# Shaping a minibinder against TonB

The surface this binder covers combines β-strands with a neighbouring helix, and mixes hydrophobic and charged side chains. It belongs to the energy transducer TonB from an unclassified Alistipes.

Target sequence: MKSLNVAVLSLLLFAGAAANGRPTAGDPAAPVKTETGKDSVTAKADVLPSFRGGPERLAEYLRVNLRYPKEEVAAGTEGRVVVRMVISKTGEVREPEIVQSLSPACDAEVIRIVRAMPRWKPGKSGGQPVNVYFTLPVTFRLPK

Starting binder, a helical design of 65 residues: PSAVDVFIAEIPFYNLMGQYGAFKSEGGKRILREFNAEYAKAKTNRERDRVVKKYTRLLIADIAK

This is the structural model for those sequences.
Amino acid sequence: MKSLNVAVLSLLLFAGAAANGRPTAGDPAAPVKTETGKDSVTAKADVLPSFRGGPERLAEYLRVNLRYPKEEVAAGTEGRVVVRMVISKTGEVREPEIVQSLSPACDAEVIRIVRAMPRWKPGKSGGQPVNVYFTLPVTFRLPK
Amino acid sequence: PSAVDVFIAEIPFYNLMGQYGAFKSEGGKRILREFNAEYAKAKTNRERDRVVKKYTRLLIADIAK
């Protein structure tokens, strides 16, 4: 594990980004856990989690909510961000993590809109809702 | 601006990759590379769907080993 978790941590370690301003030991401590128990997330699900309304509504949510960072437009940046998240057994989106980076600004924007997502339909295993990973590719392409 | 696209046909393949840890495995990495090369050649949604189905089958076979 040659962890350069820095890219993810630069988003989560936002030591100054938490504009709470409160002096407290409860800093938004970056989740610096390198590897935690995989027992909390089911590796296989019989029924995959789904965005309410299916993939078409997911695509619509992204088009409506995701903003192309202005600095990346100016730089001509195009490509794909791939984010992995946990869809909890109650359908909540948790712990998004970039698994394929495009740029810090594009990555941050994807994380923001993923964290703002409404509740999903949870995945199931053996008929029971389970926590399971969902992986989402997002393409940034400039209009021509 | 509507400069962000999601190619719905790719979503199932990427989810299979993620759920089985294939982004980190040698077989998964090879399959992803080959998928990307063929997917880039596809010109229609029908062709894209065919490529996704092909590489989903290959990925499932790799995982089962």

All structures and outcomes here are a model's predictions, plausible but untested by experiment. Each variant mutates the best binder so far, called the reference, and is compared with it.

## 1. Y14Q

Problem: Tyr14, in the binder's first helix, hydrogen-bonds to target Arg80 and rests against Val82, Thr135 and Pro137. What does Y14Q do?

Solution: Predicted affinity is far lower, and no reliable pose emerges. Glutamine can hydrogen-bond, but probably cannot replace the ring's packing.

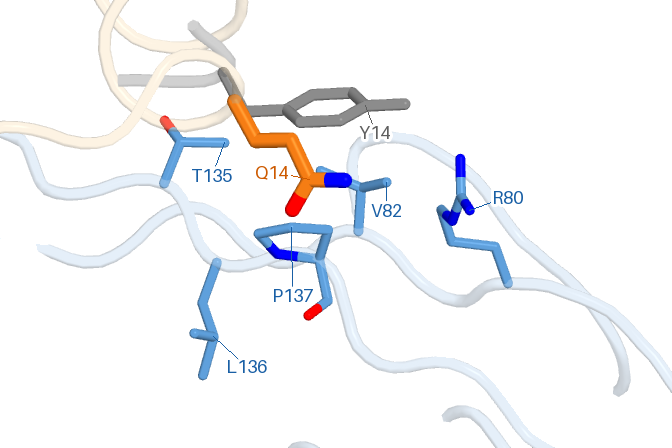
Y14Q overlaid on the reference pose near target Arg80 and Pro137, with the old side chain gray, the new orange and target residues blue. Each close-up shows one of several predicted models, with close polar atoms joined by dashes; only those that persist from model to model count as bonds in the text.

## 2. Y14K

Problem: How does Y14K fare in the same spot beside target Arg80?

Solution: It comes out far behind in the prediction and cannot be placed confidently. Losing the ring and bringing positive charge near Arg80 are both plausible causes.

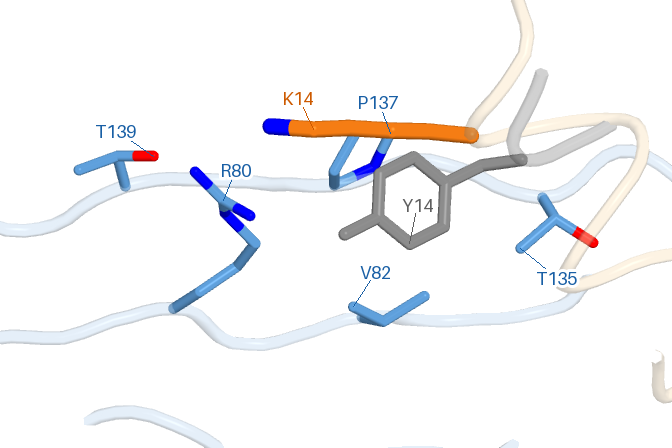
Y14K overlaid on the reference pose, with target Arg80, Val82 and Pro137.

## 3. E10K, I11A, G18Y and Q19K

Problem: Binder Glu10 forms a salt bridge with target Arg80, and Ile11 lies against target Phe134 and Pro137. Binder Gly18 and Gln19 graze target Thr135 and Ala43, respectively. What follows from E10K, I11A, G18Y and Q19K together?

Solution: This is a far poorer predicted binder, with no dependable pose. Charge reversal and lost packing may contribute, but no single mutation can be blamed.

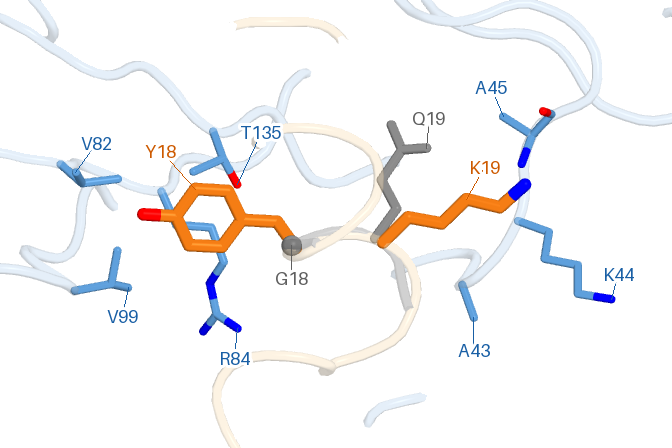
Q19K and G18Y overlaid on the reference pose, with target Ala43, Arg84 and Thr135.

## 4. I8T

Problem: Binder Ile8 touches Pro55 and Glu56 on the target helix. Does I8T matter?

Solution: Predicted affinity is about the same, so the reference stands. Thr8 meets target Ala59, and binder Asp5 gains a salt bridge with target Arg141, perhaps offsetting the lost contacts.

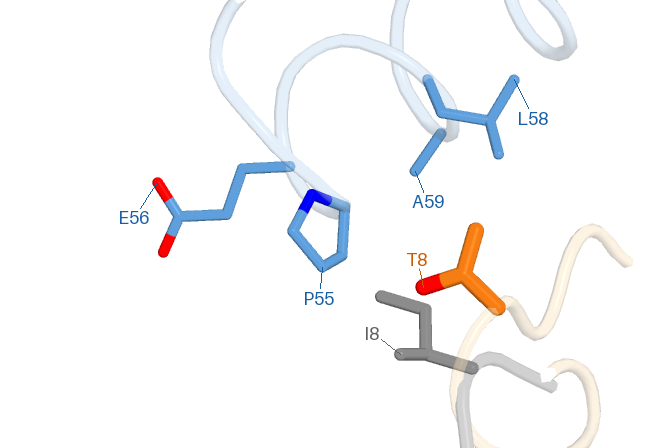
I8T with target Pro55, Glu56 and Ala59.

## 5. F7Y

Problem: Binder Phe7 has no consistent target contact in this pose. What does F7Y change?

Solution: The prediction is essentially level, and Phe7 stays. Tyrosine also finds no lasting partner, which likely explains the tie.

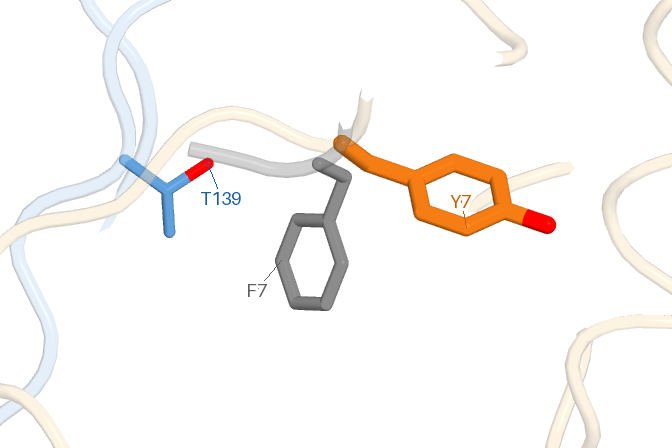
F7Y with target Thr139.

## 6. I11M

Problem: Binder Ile11 sits against target Phe134 and Pro137. What happens with the unbranched side chain of I11M?

Solution: The mutation is expected to enhance affinity greatly, and this variant becomes the reference. The binder adopts a different pose, where Met11 keeps both contacts and adds target Leu58. Its flexible reach may help join the target's strand and helix surfaces.

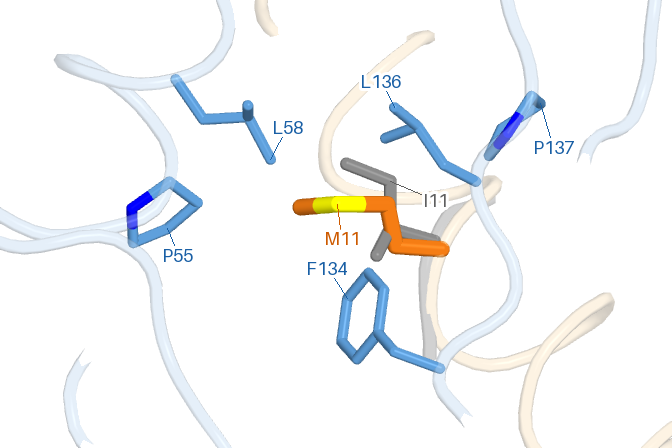
I11M with target Leu58, Phe134 and Pro137.

## 7. G18V

Problem: Binder Gly18 only brushes target Thr135. What comes of adding a side chain with G18V?

Solution: Predicted affinity is much lower, and the pose is uncertain. Valine branches close to the backbone, which may suit neither the helix nor the local space.

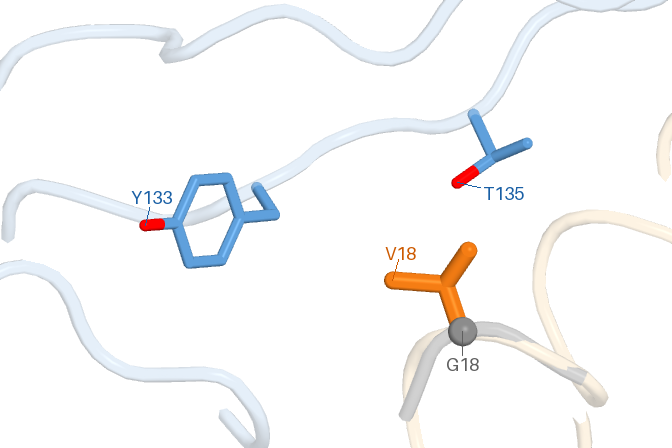
G18V overlaid on the reference pose, with target Tyr133 and Thr135.

## 8. Y20E

Problem: Binder Tyr20 now makes glancing contact with target Lys44. How does Y20E compare?

Solution: It comes out ahead in the prediction and is carried forward. The pose shifts, and Glu20 has no stable partner, so its contacts do not explain the gain. Attraction toward Lys44 is one possibility.

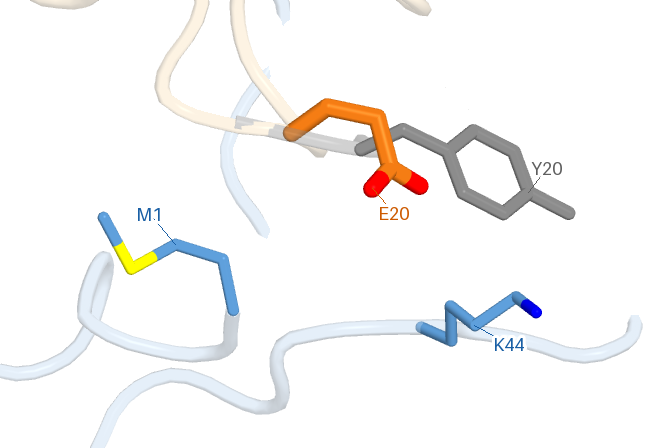
Y20E with target Met1 and Lys44.

## 9. Y14L

Problem: Binder Tyr14 still engages target Arg80, Val82, Thr135 and Pro137. What about a hydrophobic replacement, Y14L?

Solution: The result is a much poorer predicted binder, lacking a reliable pose. Hydrophobicity alone seems insufficient, as leucine has neither the flat ring nor the hydroxyl.

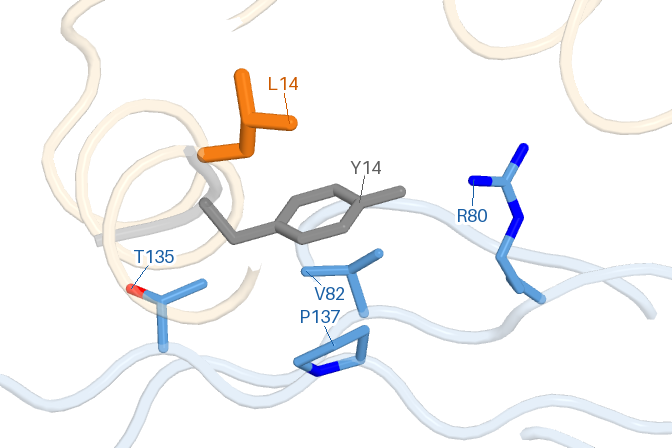
Y14L overlaid on the reference pose, with target Arg80, Val82 and Pro137.

## 10. G18Y

Problem: With binder Gly18 scarcely reaching target Thr135, what does G18Y do alone?

Solution: It is expected to reduce affinity sharply, and no clear placement emerges. A bulky, rigid ring may be hard to accommodate against these strands.

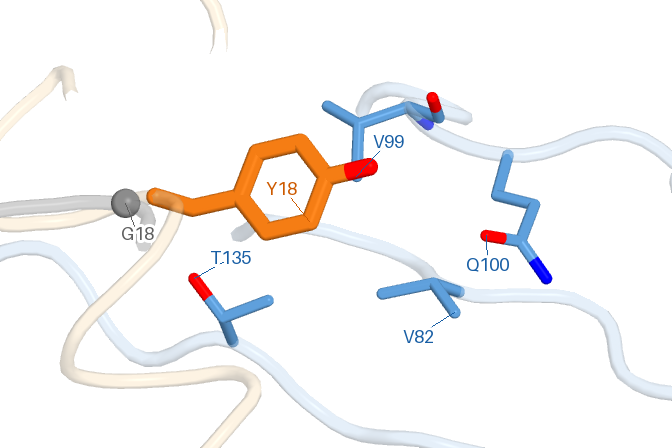
G18Y overlaid on the reference pose, with target Val82, Val99 and Thr135.

## 11. Q19V

Problem: Binder Gln19 lightly touches target Ala43 and Leu48. Where does Q19V lead?

Solution: The variant falls far behind in the prediction. Val19 settles against Ala43, but the pose shifts: binder Val4 loses target Ala59, and binder Phe7 loses target Leu136 and Pro137. Those losses probably outweigh the local gain.

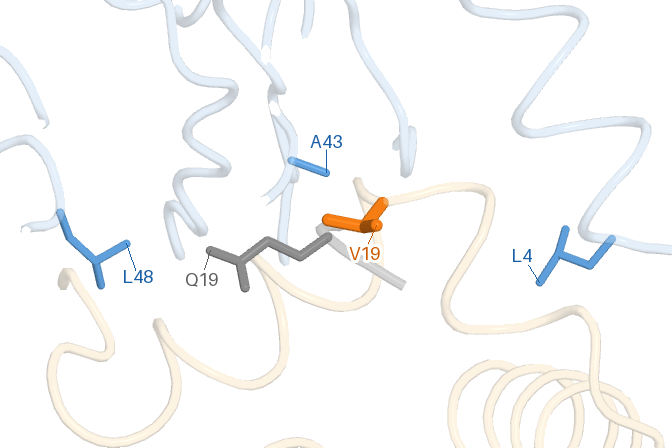
Q19V with target Ala43 and Leu48.

## 12. G18E

Problem: Binder Gly18 still just skims target Thr135. What is the effect of G18E?

Solution: Predicted affinity is higher, giving a new reference. Glu18 lies against target Tyr133 and Arg84, forming a salt bridge with the latter. A flexible chain with a negative tip apparently offers what valine and tyrosine cannot.

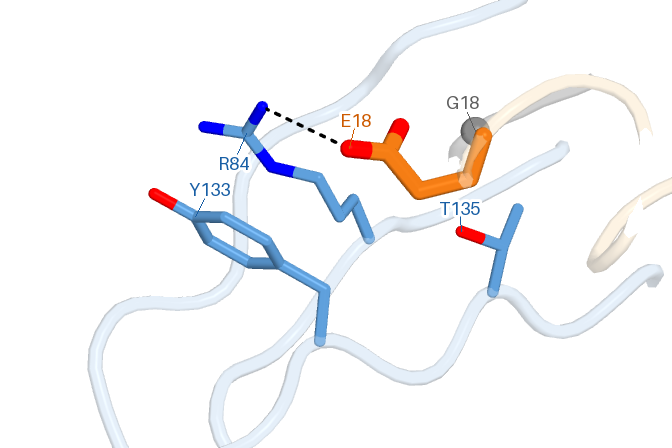
G18E with target Arg84, Tyr133 and Thr135.

## 13. E10Q

Problem: Binder Glu10 pairs with target Arg80. What happens when E10Q removes its charge?

Solution: This is a poorer predicted binder. In a shifted pose, Gln10 hydrogen-bonds to Arg80 and touches target Pro137, which in this setting probably does not repay the lost salt bridge.

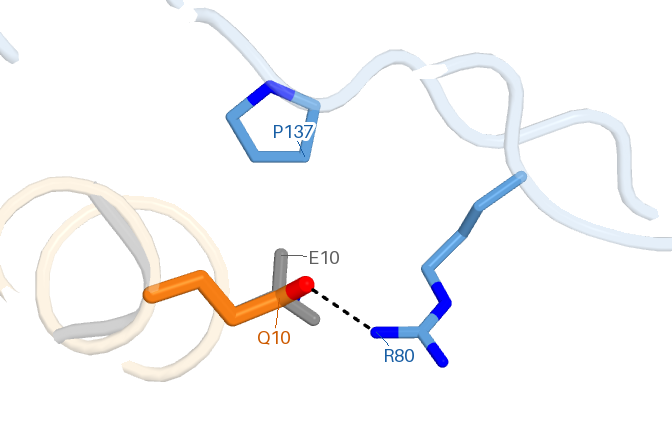
E10Q with target Arg80 and Pro137, the old binder overlaid on the new pose.

## 14. E10Q, M11I, P12R and A37R

Problem: Binder Glu10 pairs with target Arg80, while Met11 contacts target Leu58, Phe134 and Pro137. Binder Pro12 and second-helix Ala37 have no regular target partners. How do E10Q, M11I, P12R and A37R fare together?

Solution: They come out ahead in the prediction, and all four enter the reference. Gln10 only grazes the target, Ile11 keeps Phe134 and Pro137 but not Leu58, and neither arginine makes lasting contact. Some packing elsewhere is lost too, so contacts do not explain the gain. Replacing proline might steady the first helix, but that mutation is not tested alone.

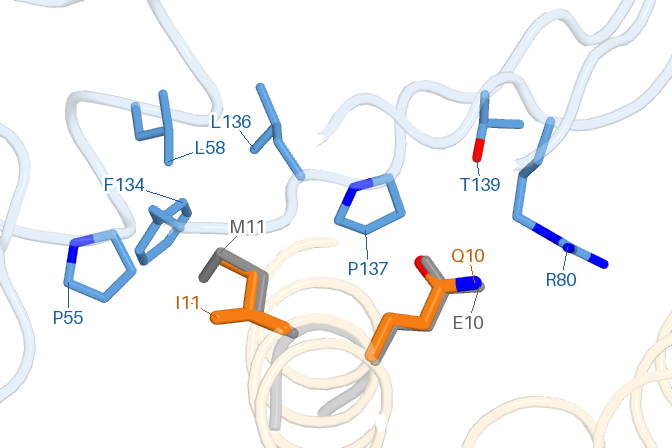
M11I and E10Q with target Leu58, Arg80, Phe134 and Pro137.

## 15. Q10E, Y14W, F35R and R48W

Problem: Target Arg80 hydrogen-bonds to binder Tyr14 and is brushed by binder Gln10 and Phe35. Arg48, in the binder's third helix, sits near the like-charged target Arg141. What do Q10E, Y14W, F35R and R48W produce?

Solution: Predicted affinity is lower. Glu10 regains its salt bridge and both tryptophans find packing, but the pose shifts and Arg80 loses its hydrogen bonds to binder positions 14 and 36. These losses, or repulsion between binder Arg35 and Arg80, could be responsible.

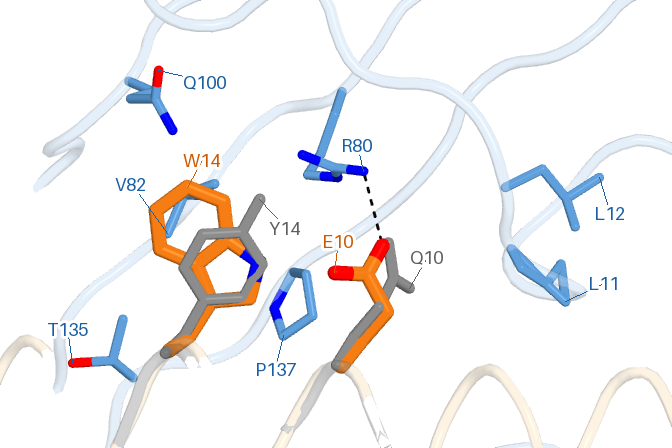
Y14W and Q10E with target Arg80, Val82 and Gln100, the old binder overlaid on the new pose.

## 16. F7M, I11M, N15Y and E18Q

Problem: Binder Phe7 now nestles among target Leu58, Ala59, Leu62, Leu136 and Pro137, and Ile11 meets target Phe134 and Pro137. Binder Asn15 hydrogen-bonds to the backbone of target Thr135, and Glu18 pairs with target Arg84. What results from F7M, I11M, N15Y and E18Q?

Solution: The set is expected to reduce affinity greatly, and yields no trustworthy pose. It may disrupt aromatic packing, a hydrogen bond and a salt bridge at once, though their shares cannot be separated.

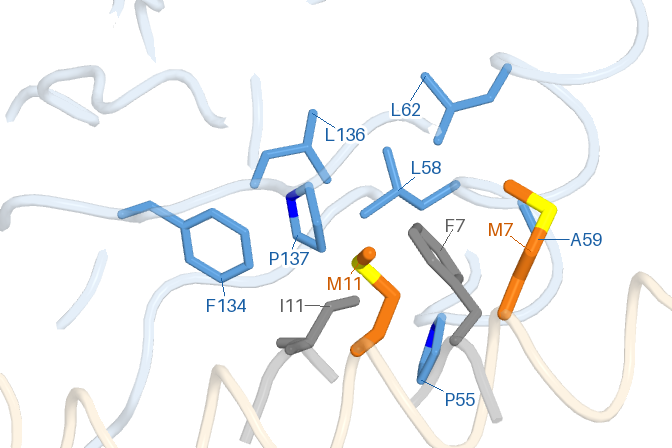
F7M and I11M with target Leu58, Leu62 and Phe134.

## 17. V4I

Problem: Binder Val4 leans on target Glu56. Does the extra carbon of V4I matter?

Solution: Predicted affinity is roughly unchanged, and Val4 stays. Ile4 touches the same residue, so the added bulk seems to contribute little.

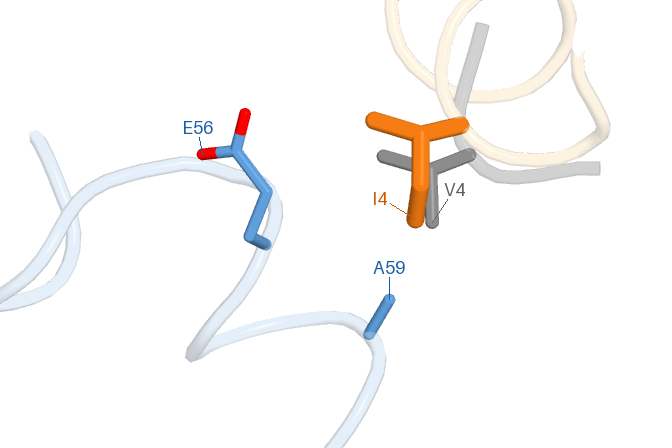
V4I with target Glu56 and Ala59.

## What this target wants

The best design is variant 14, a far better predicted binder than the start, carrying E10Q, P12R, G18E, Y20E and A37R.

Final sequence: PSAVDVFIAQIRFYNLMEQEGAFKSEGGKRILREFNREYAKAKTNRERDRVVKKYTRLLIADIAK

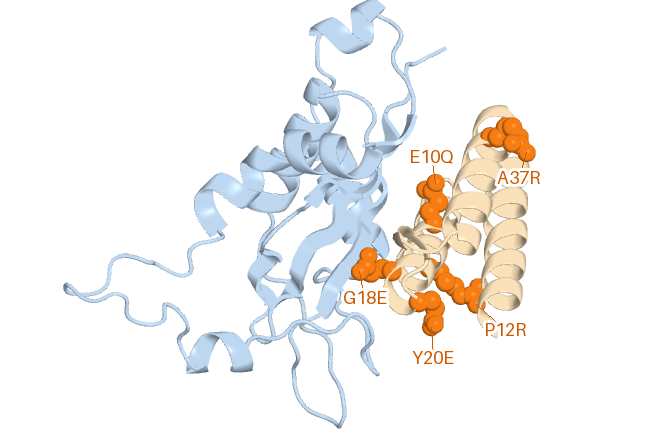
The final complex, with the target pale blue, the binder pale orange and side chains that differ from the start as orange spheres.

The predictions favor an interface carried by the binder's first helix. Phe7 covers the hydrophobic patch between the target's helix and strand, with isoleucine or methionine at binder position 11 against target Phe134 and Pro137. Binder Tyr14 combines ring packing with a hydrogen bond to target Arg80, and Asn15 supplies an amide for the backbone of target Thr135.

They also favor glutamate at binder positions 18 and 20, which in the final model pair with target Arg84 and Lys44. They disfavor replacing Tyr14, valine or tyrosine at position 18, and valine at 19. Positive charge near target Arg80 also looks risky, although that effect is never isolated.